# Mutating a minibinder against a nuclear transport factor 2 family protein

The target was a nuclear transport factor 2 family protein from Alphaproteobacteria.

Target sequence: MSDRTERDVAAVRAYLEASMRPDPVAAAACVAPQFLCRFTGNREFTAPDGPTRVNTARYAWVKKRIDRYDAMPDGARTVVYCTGHLYGAWPDGTPFDHNRFVDRFVVEDGLIWETDVWNDSAEWLLDPALSRR

Starting minibinder: GIPRATLRSYLQFAKELEAKYERHLRRAQQRAADGDTTDDIKEYIENLKEYVQQAKDLKAKVQRMLA

All structures and changes in binding described here were predicted by computer, and none was measured experimentally.

## The second helix and the N-terminal loop

The first design carried Y51F, and predicted affinity rose sharply. On the binder's second helix, tyrosine had rested against target W61 and K63. Phenylalanine kept both neighbors and also reached target R21, while binder E50 gained a salt bridge to target K63. The site may favor a ring without a hydroxyl, which is costly to bury unpaired. This design became the current lead.

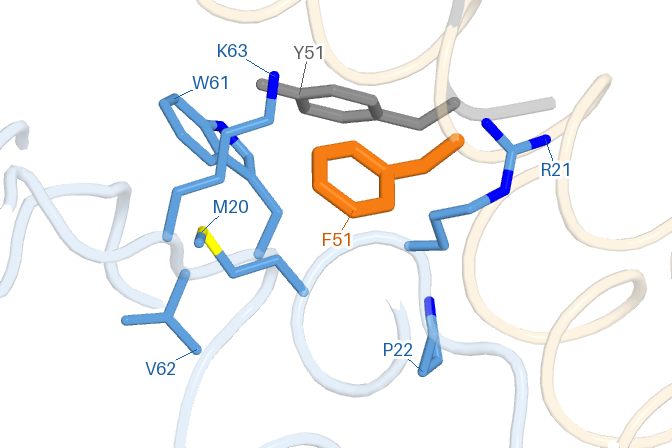
Y51F beside target R21, W61 and K63, with the old side chain in gray, the new one in orange and target residues in blue. Only one of the repeated predictions is pictured each time, with dashes for its possible hydrogen bonds; only those that persist from model to model count as bonds in the text.

L58G, further along that helix, left predicted affinity essentially unchanged. Leucine had touched target D23 and P24, whereas glycine made no lasting contact. Binder K61 picked up additional contact with target D23, perhaps offsetting the loss. The current lead kept its leucine.

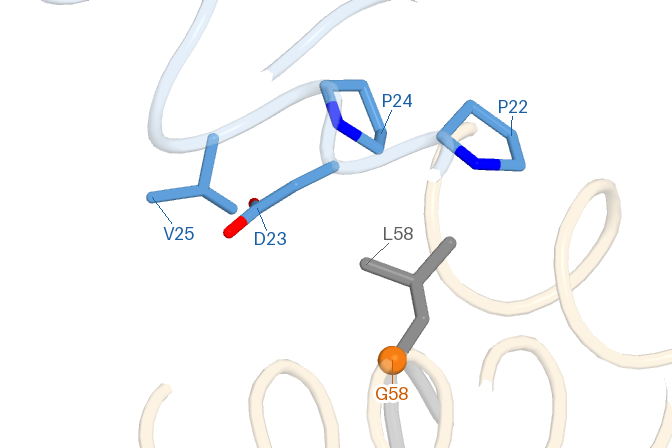
L58G with target P22, D23, P24 and V25.

With I2E, the binder was predicted to bind more weakly. Isoleucine in the N-terminal loop had leaned on target V25. Glutamate found no stable partner and the binder docked differently, suggesting that a charge was a poor substitute at this small hydrophobic contact.

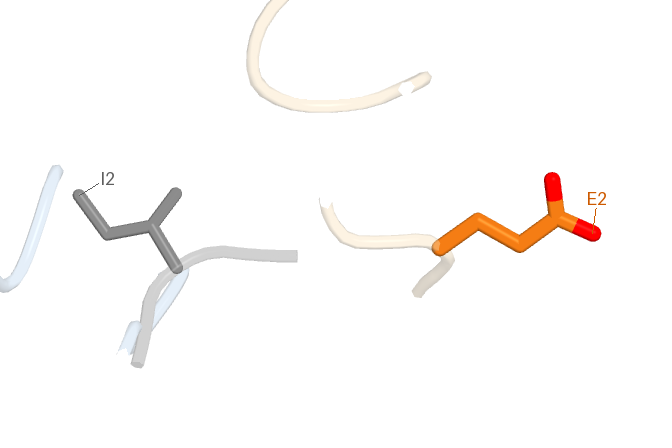
I2E, with the old binder laid onto the new pose.

## The first helix against target R53 and T56

K20M caused a steep fall in predicted affinity. The binder's lysine had donated hydrogen bonds to the backbone of target T56, Y59 and A60. Methionine has a similar reach but no such donor, which may be why the complex could no longer be modelled reliably.

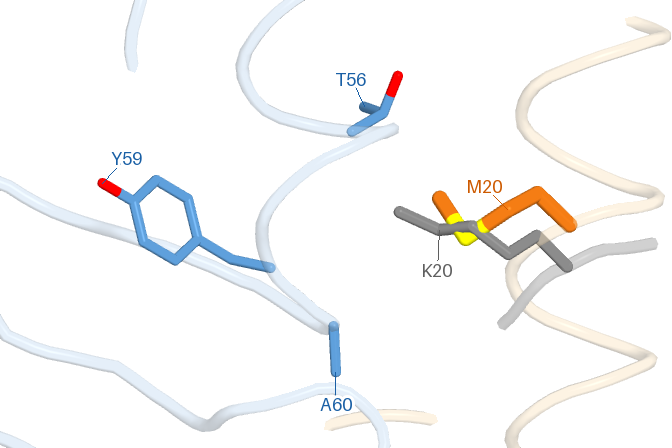
K20M with target T56, Y59 and A60.

The pair S9E/L58M was predicted to weaken binding greatly. Binder S9 had hydrogen-bonded to target R53, and glutamate, despite its complementary charge, made only a backbone hydrogen bond there. Methionine at 58 stayed on target P24 and exchanged D23 for P22. The salt bridge from binder E50 to target K63 also disappeared. The earlier tolerance of glycine at 58 cast suspicion on S9E, but neither mutation was tested alone.

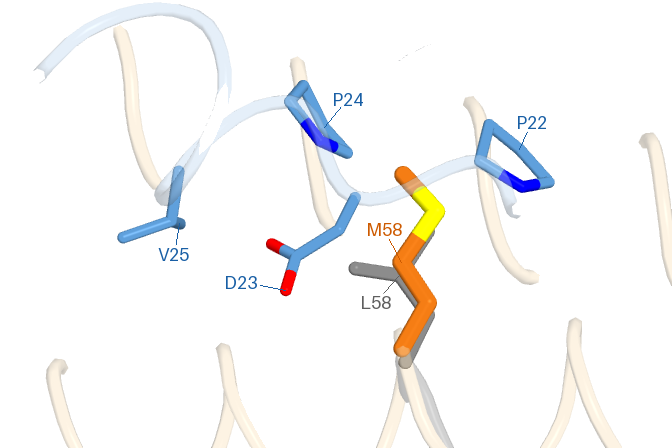
L58M with target P22, D23, P24 and V25.

Predicted affinity dropped heavily with F13V. The binder's phenylalanine had lain against target P24, T52, R53 and T56, and the valine design had no dependable placement. A short, branched side chain probably could not span the surface that the ring had covered.

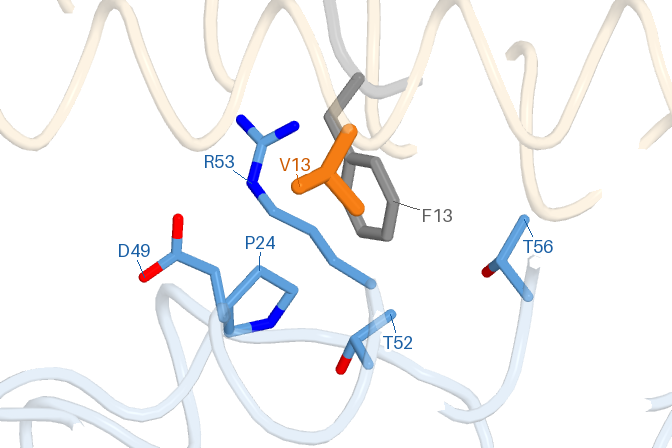
F13V among target P24, D49, T52, R53 and T56.

The F13R/N47L design was predicted to bind far more weakly. It put a charge where the ring had met target P24 and R53, and replaced the binder asparagine lying against target W61. Repulsion from target R53 was plausible, but with two mutations and no trustworthy arrangement of the complex, the cause remained open.

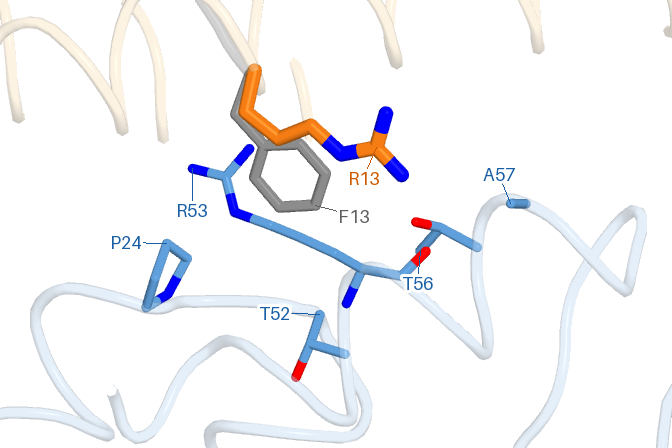
F13R near target P24, T52, R53 and T56, with the variant laid onto the earlier design's pose.

For F13Y/K61L, predicted affinity decreased. Binder K61 had formed a salt bridge with target D23 and touched V25. In the altered pose, leucine met target W118 instead, and the ring at 13 left its usual site for target R100 and V102, hydrogen-bonding to the R100 backbone. Either the added hydroxyl or the missing charge could have prompted the move.

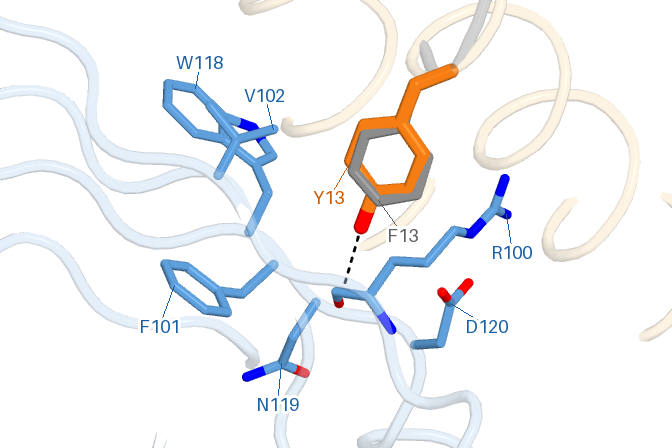
F13Y near target R100, V102 and W118, with the old binder laid onto the new pose.

## Around the target's proline-containing loops

Y44L/Q54D lowered predicted affinity. Binder Y44 had nestled among target A60, W61, A89 and G93 and hydrogen-bonded to the P91 backbone, while binder Q54 had bonded to the backbone of target R21. The binder relocated, leaving leucine just grazing target L125 and aspartate beside target T40, G41 and W118. Both smaller side chains may have fitted the original site less well, though their effects were not separated.

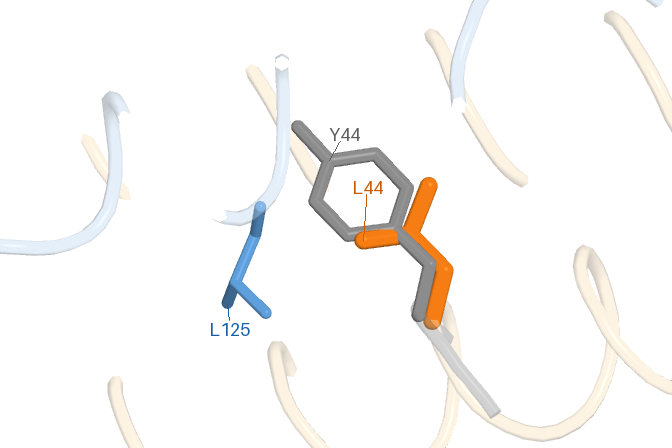
Y44L near target L125, with the old binder laid onto the new pose.

With R31N/D40I, predicted affinity held about level. Asparagine gave up the hydrogen bond from binder R31 to the backbone of target D92, while isoleucine touched target P95 as aspartate had. That bond therefore seemed dispensable, at least in this combination. Neither mutation was carried forward.

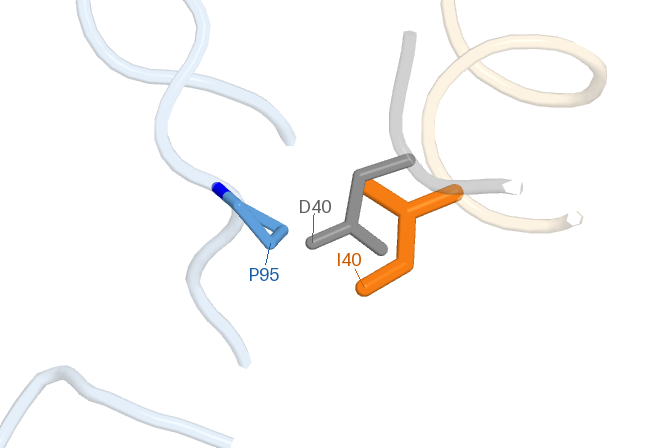
D40I beside target P95.

Y10L was predicted to weaken binding substantially. The binder's tyrosine had covered target P24 and V25, whereas leucine touched P24 and D49. Binder F13 also lost contact with target P24, and binder Q54 lost its hydrogen bond to target R21. The broad ring at 10 may have helped to seat its neighbors as well as covering the valine.

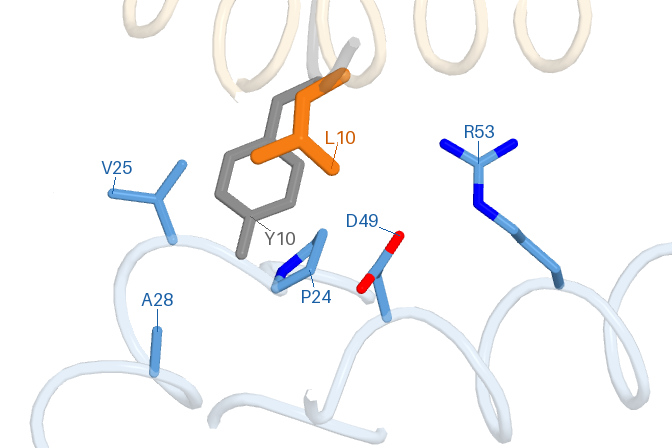
Y10L with target P24, V25, A28, D49 and R53.

Predicted affinity fell with R31T/M65W. Threonine did not replace the arginine's bond to target D92. Binder M65 had rested on target V25, but tryptophan, in a different pose, lay against target M72, D74 and V79 and hydrogen-bonded to Y81. Since losing R31 had been tolerated before, the bulky tryptophan was the likelier cause, though it was not tested separately.

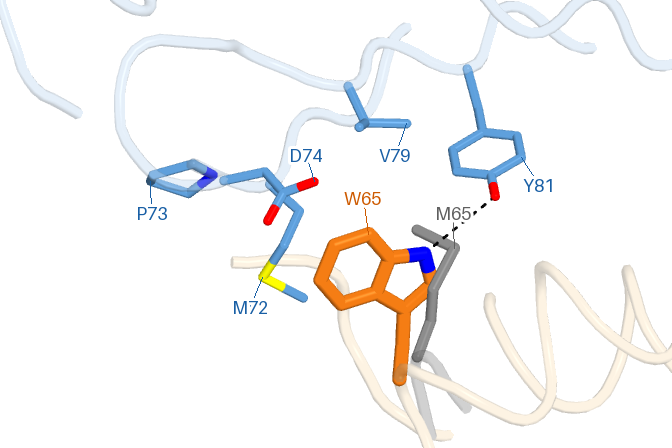
M65W near target M72, D74, V79 and Y81, with the old binder laid onto the new pose.

## The binder's interface lysines

K20Q brought a large decrease in predicted affinity. Glutamine still hydrogen-bonded to the backbone of target T56, but not to Y59 or A60, and the links from binder E50 to target K63 and binder Q54 to target R21 were lost. Together with K20M, this suggested that neither length nor neutral polarity was enough. Lysine's charged tip is well suited to engaging a cluster of backbone carbonyls.

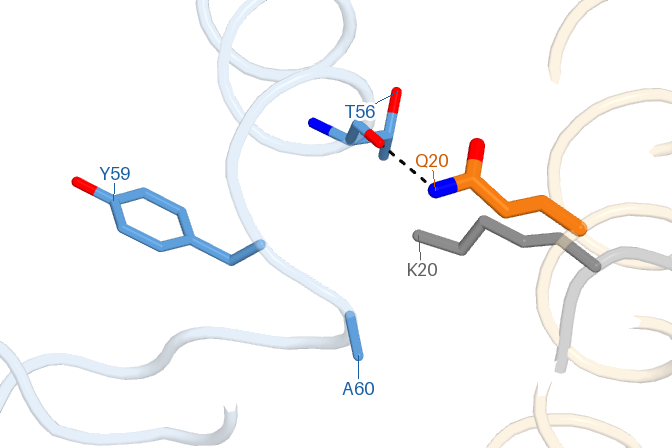
K20Q with target T56, Y59 and A60.

The K61W design was predicted to bind much more weakly. The salt bridge to target D23 and the contact with V25 vanished, and the binder shifted so that tryptophan met target R104, D116 and W118. A larger hydrophobic surface apparently did not make up for the lost charge pair.

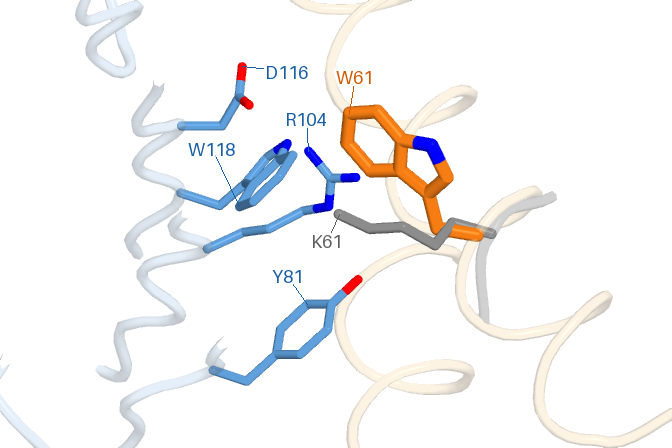
K61W near target R104, D116 and W118, with the old binder laid onto the new pose.

Reversing the charge with K61D sent predicted affinity sharply down. In the original pose, aspartate would have faced the like charge of target D23. The binder settled elsewhere, pairing it with target R104. Every design that replaced K61 changed pose, consistent with this lysine helping to fix the binder's position.

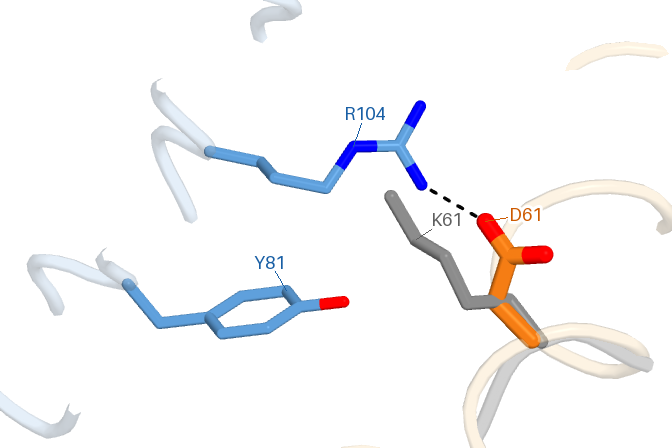
K61D near target Y81 and R104, with the old binder laid onto the new pose.

## The surfaces around target P24 and W61

F13W/D57E was predicted to strengthen binding. Tryptophan kept the ring's contacts with target P24, T52 and R53, gave up T56 and added P22 and D49. Binder D57 had only brushed target R21, whereas the longer glutamate formed a salt bridge with it. Wider aromatic coverage, the new charge pair or both could account for the gain. This design, still carrying Y51F, became the current lead.

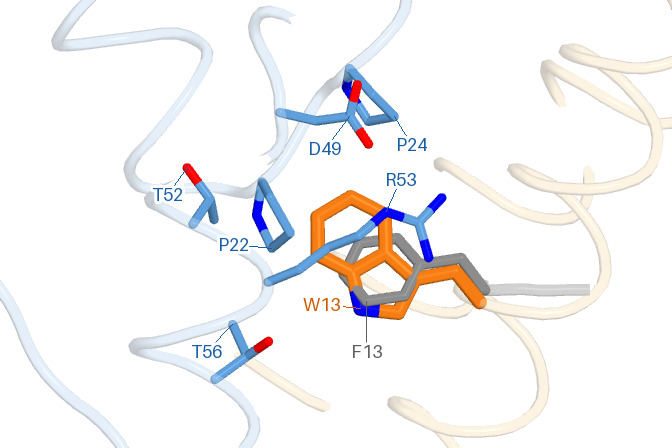
F13W among target P22, P24, D49, T52, R53 and T56.

On that background, N47M made predicted affinity fall steeply. The binder's asparagine had both touched target W61 and hydrogen-bonded to K63, and methionine retained only the W61 contact. Binder D40 and E43 also lost their salt bridges to target R133, and binder R31 its bond to target D92. A compact polar side chain may have let this end of the interface sit closer.

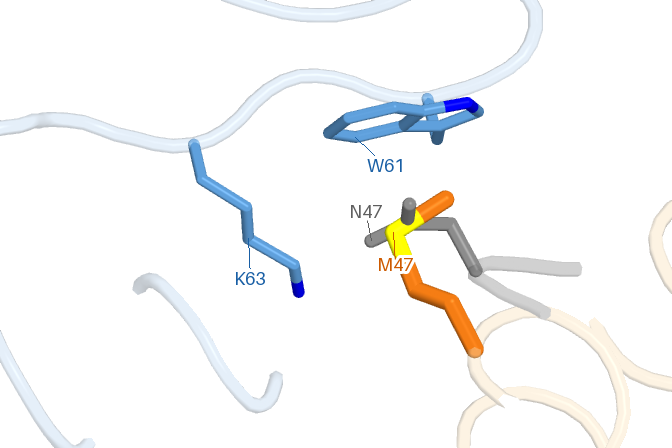
N47M beside target W61 and K63.

W13E greatly decreased predicted affinity. The indole's broad contact gave way to a carboxylate close to target D49, and the hydrogen bonds from binder S9 to target R53 and binder N47 to target K63 were among the other losses. Charge repulsion probably compounded the removal of the ring.

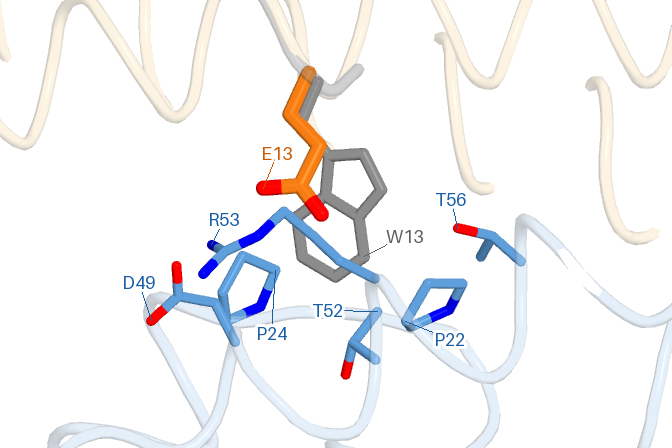
W13E among target P22, P24, D49, T52, R53 and T56.

## The interface as a whole

The best design overall carried F13W/Y51F/D57E. Its interface was modelled with confidence, and it was predicted to bind far more tightly than the start.

Final sequence: GIPRATLRSYLQWAKELEAKYERHLRRAQQRAADGDTTDDIKEYIENLKEFVQQAKELKAKVQRMLA

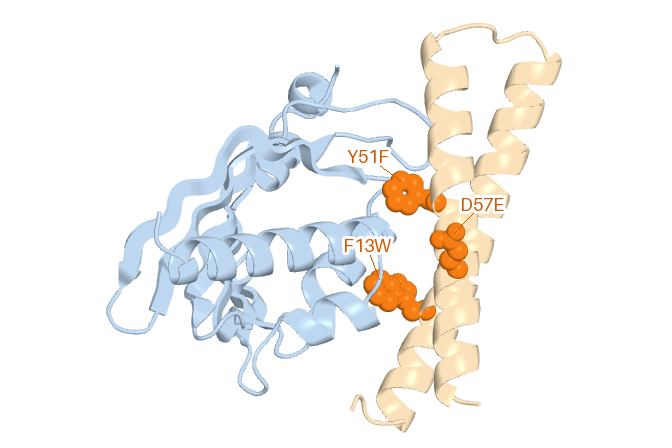
The final complex, with the target in pale blue, the binder in pale orange and the F13W/Y51F/D57E side chains as orange spheres.

The predictions favored aromatic side chains on both binder helices: tyrosine at 10 over target P24 and V25, a large ring at 13 between target P24 and R53, and phenylalanine rather than tyrosine at 51 against target W61 and K63. Tryptophan at 13 did best in combination with glutamate at 57, which reached target R21.

Around those rings, they favored lysine at 20 for the target backbone near T56 and Y59, lysine at 61 opposite target D23, asparagine at 47 beside target K63, and hydrophobic isoleucine at 2 on target V25. Keeping binder S9, Y44, Q54 and M65 also looked prudent, though that evidence came from paired mutations. Binder positions 31, 40 and 58 tolerated some changes before F13W/D57E was added. The changes to avoid, by these predictions, were shrinking the rings at 10 or 13, placing a charge at 2 or 13, putting a hydrophobic residue at 47, and replacing either interface lysine.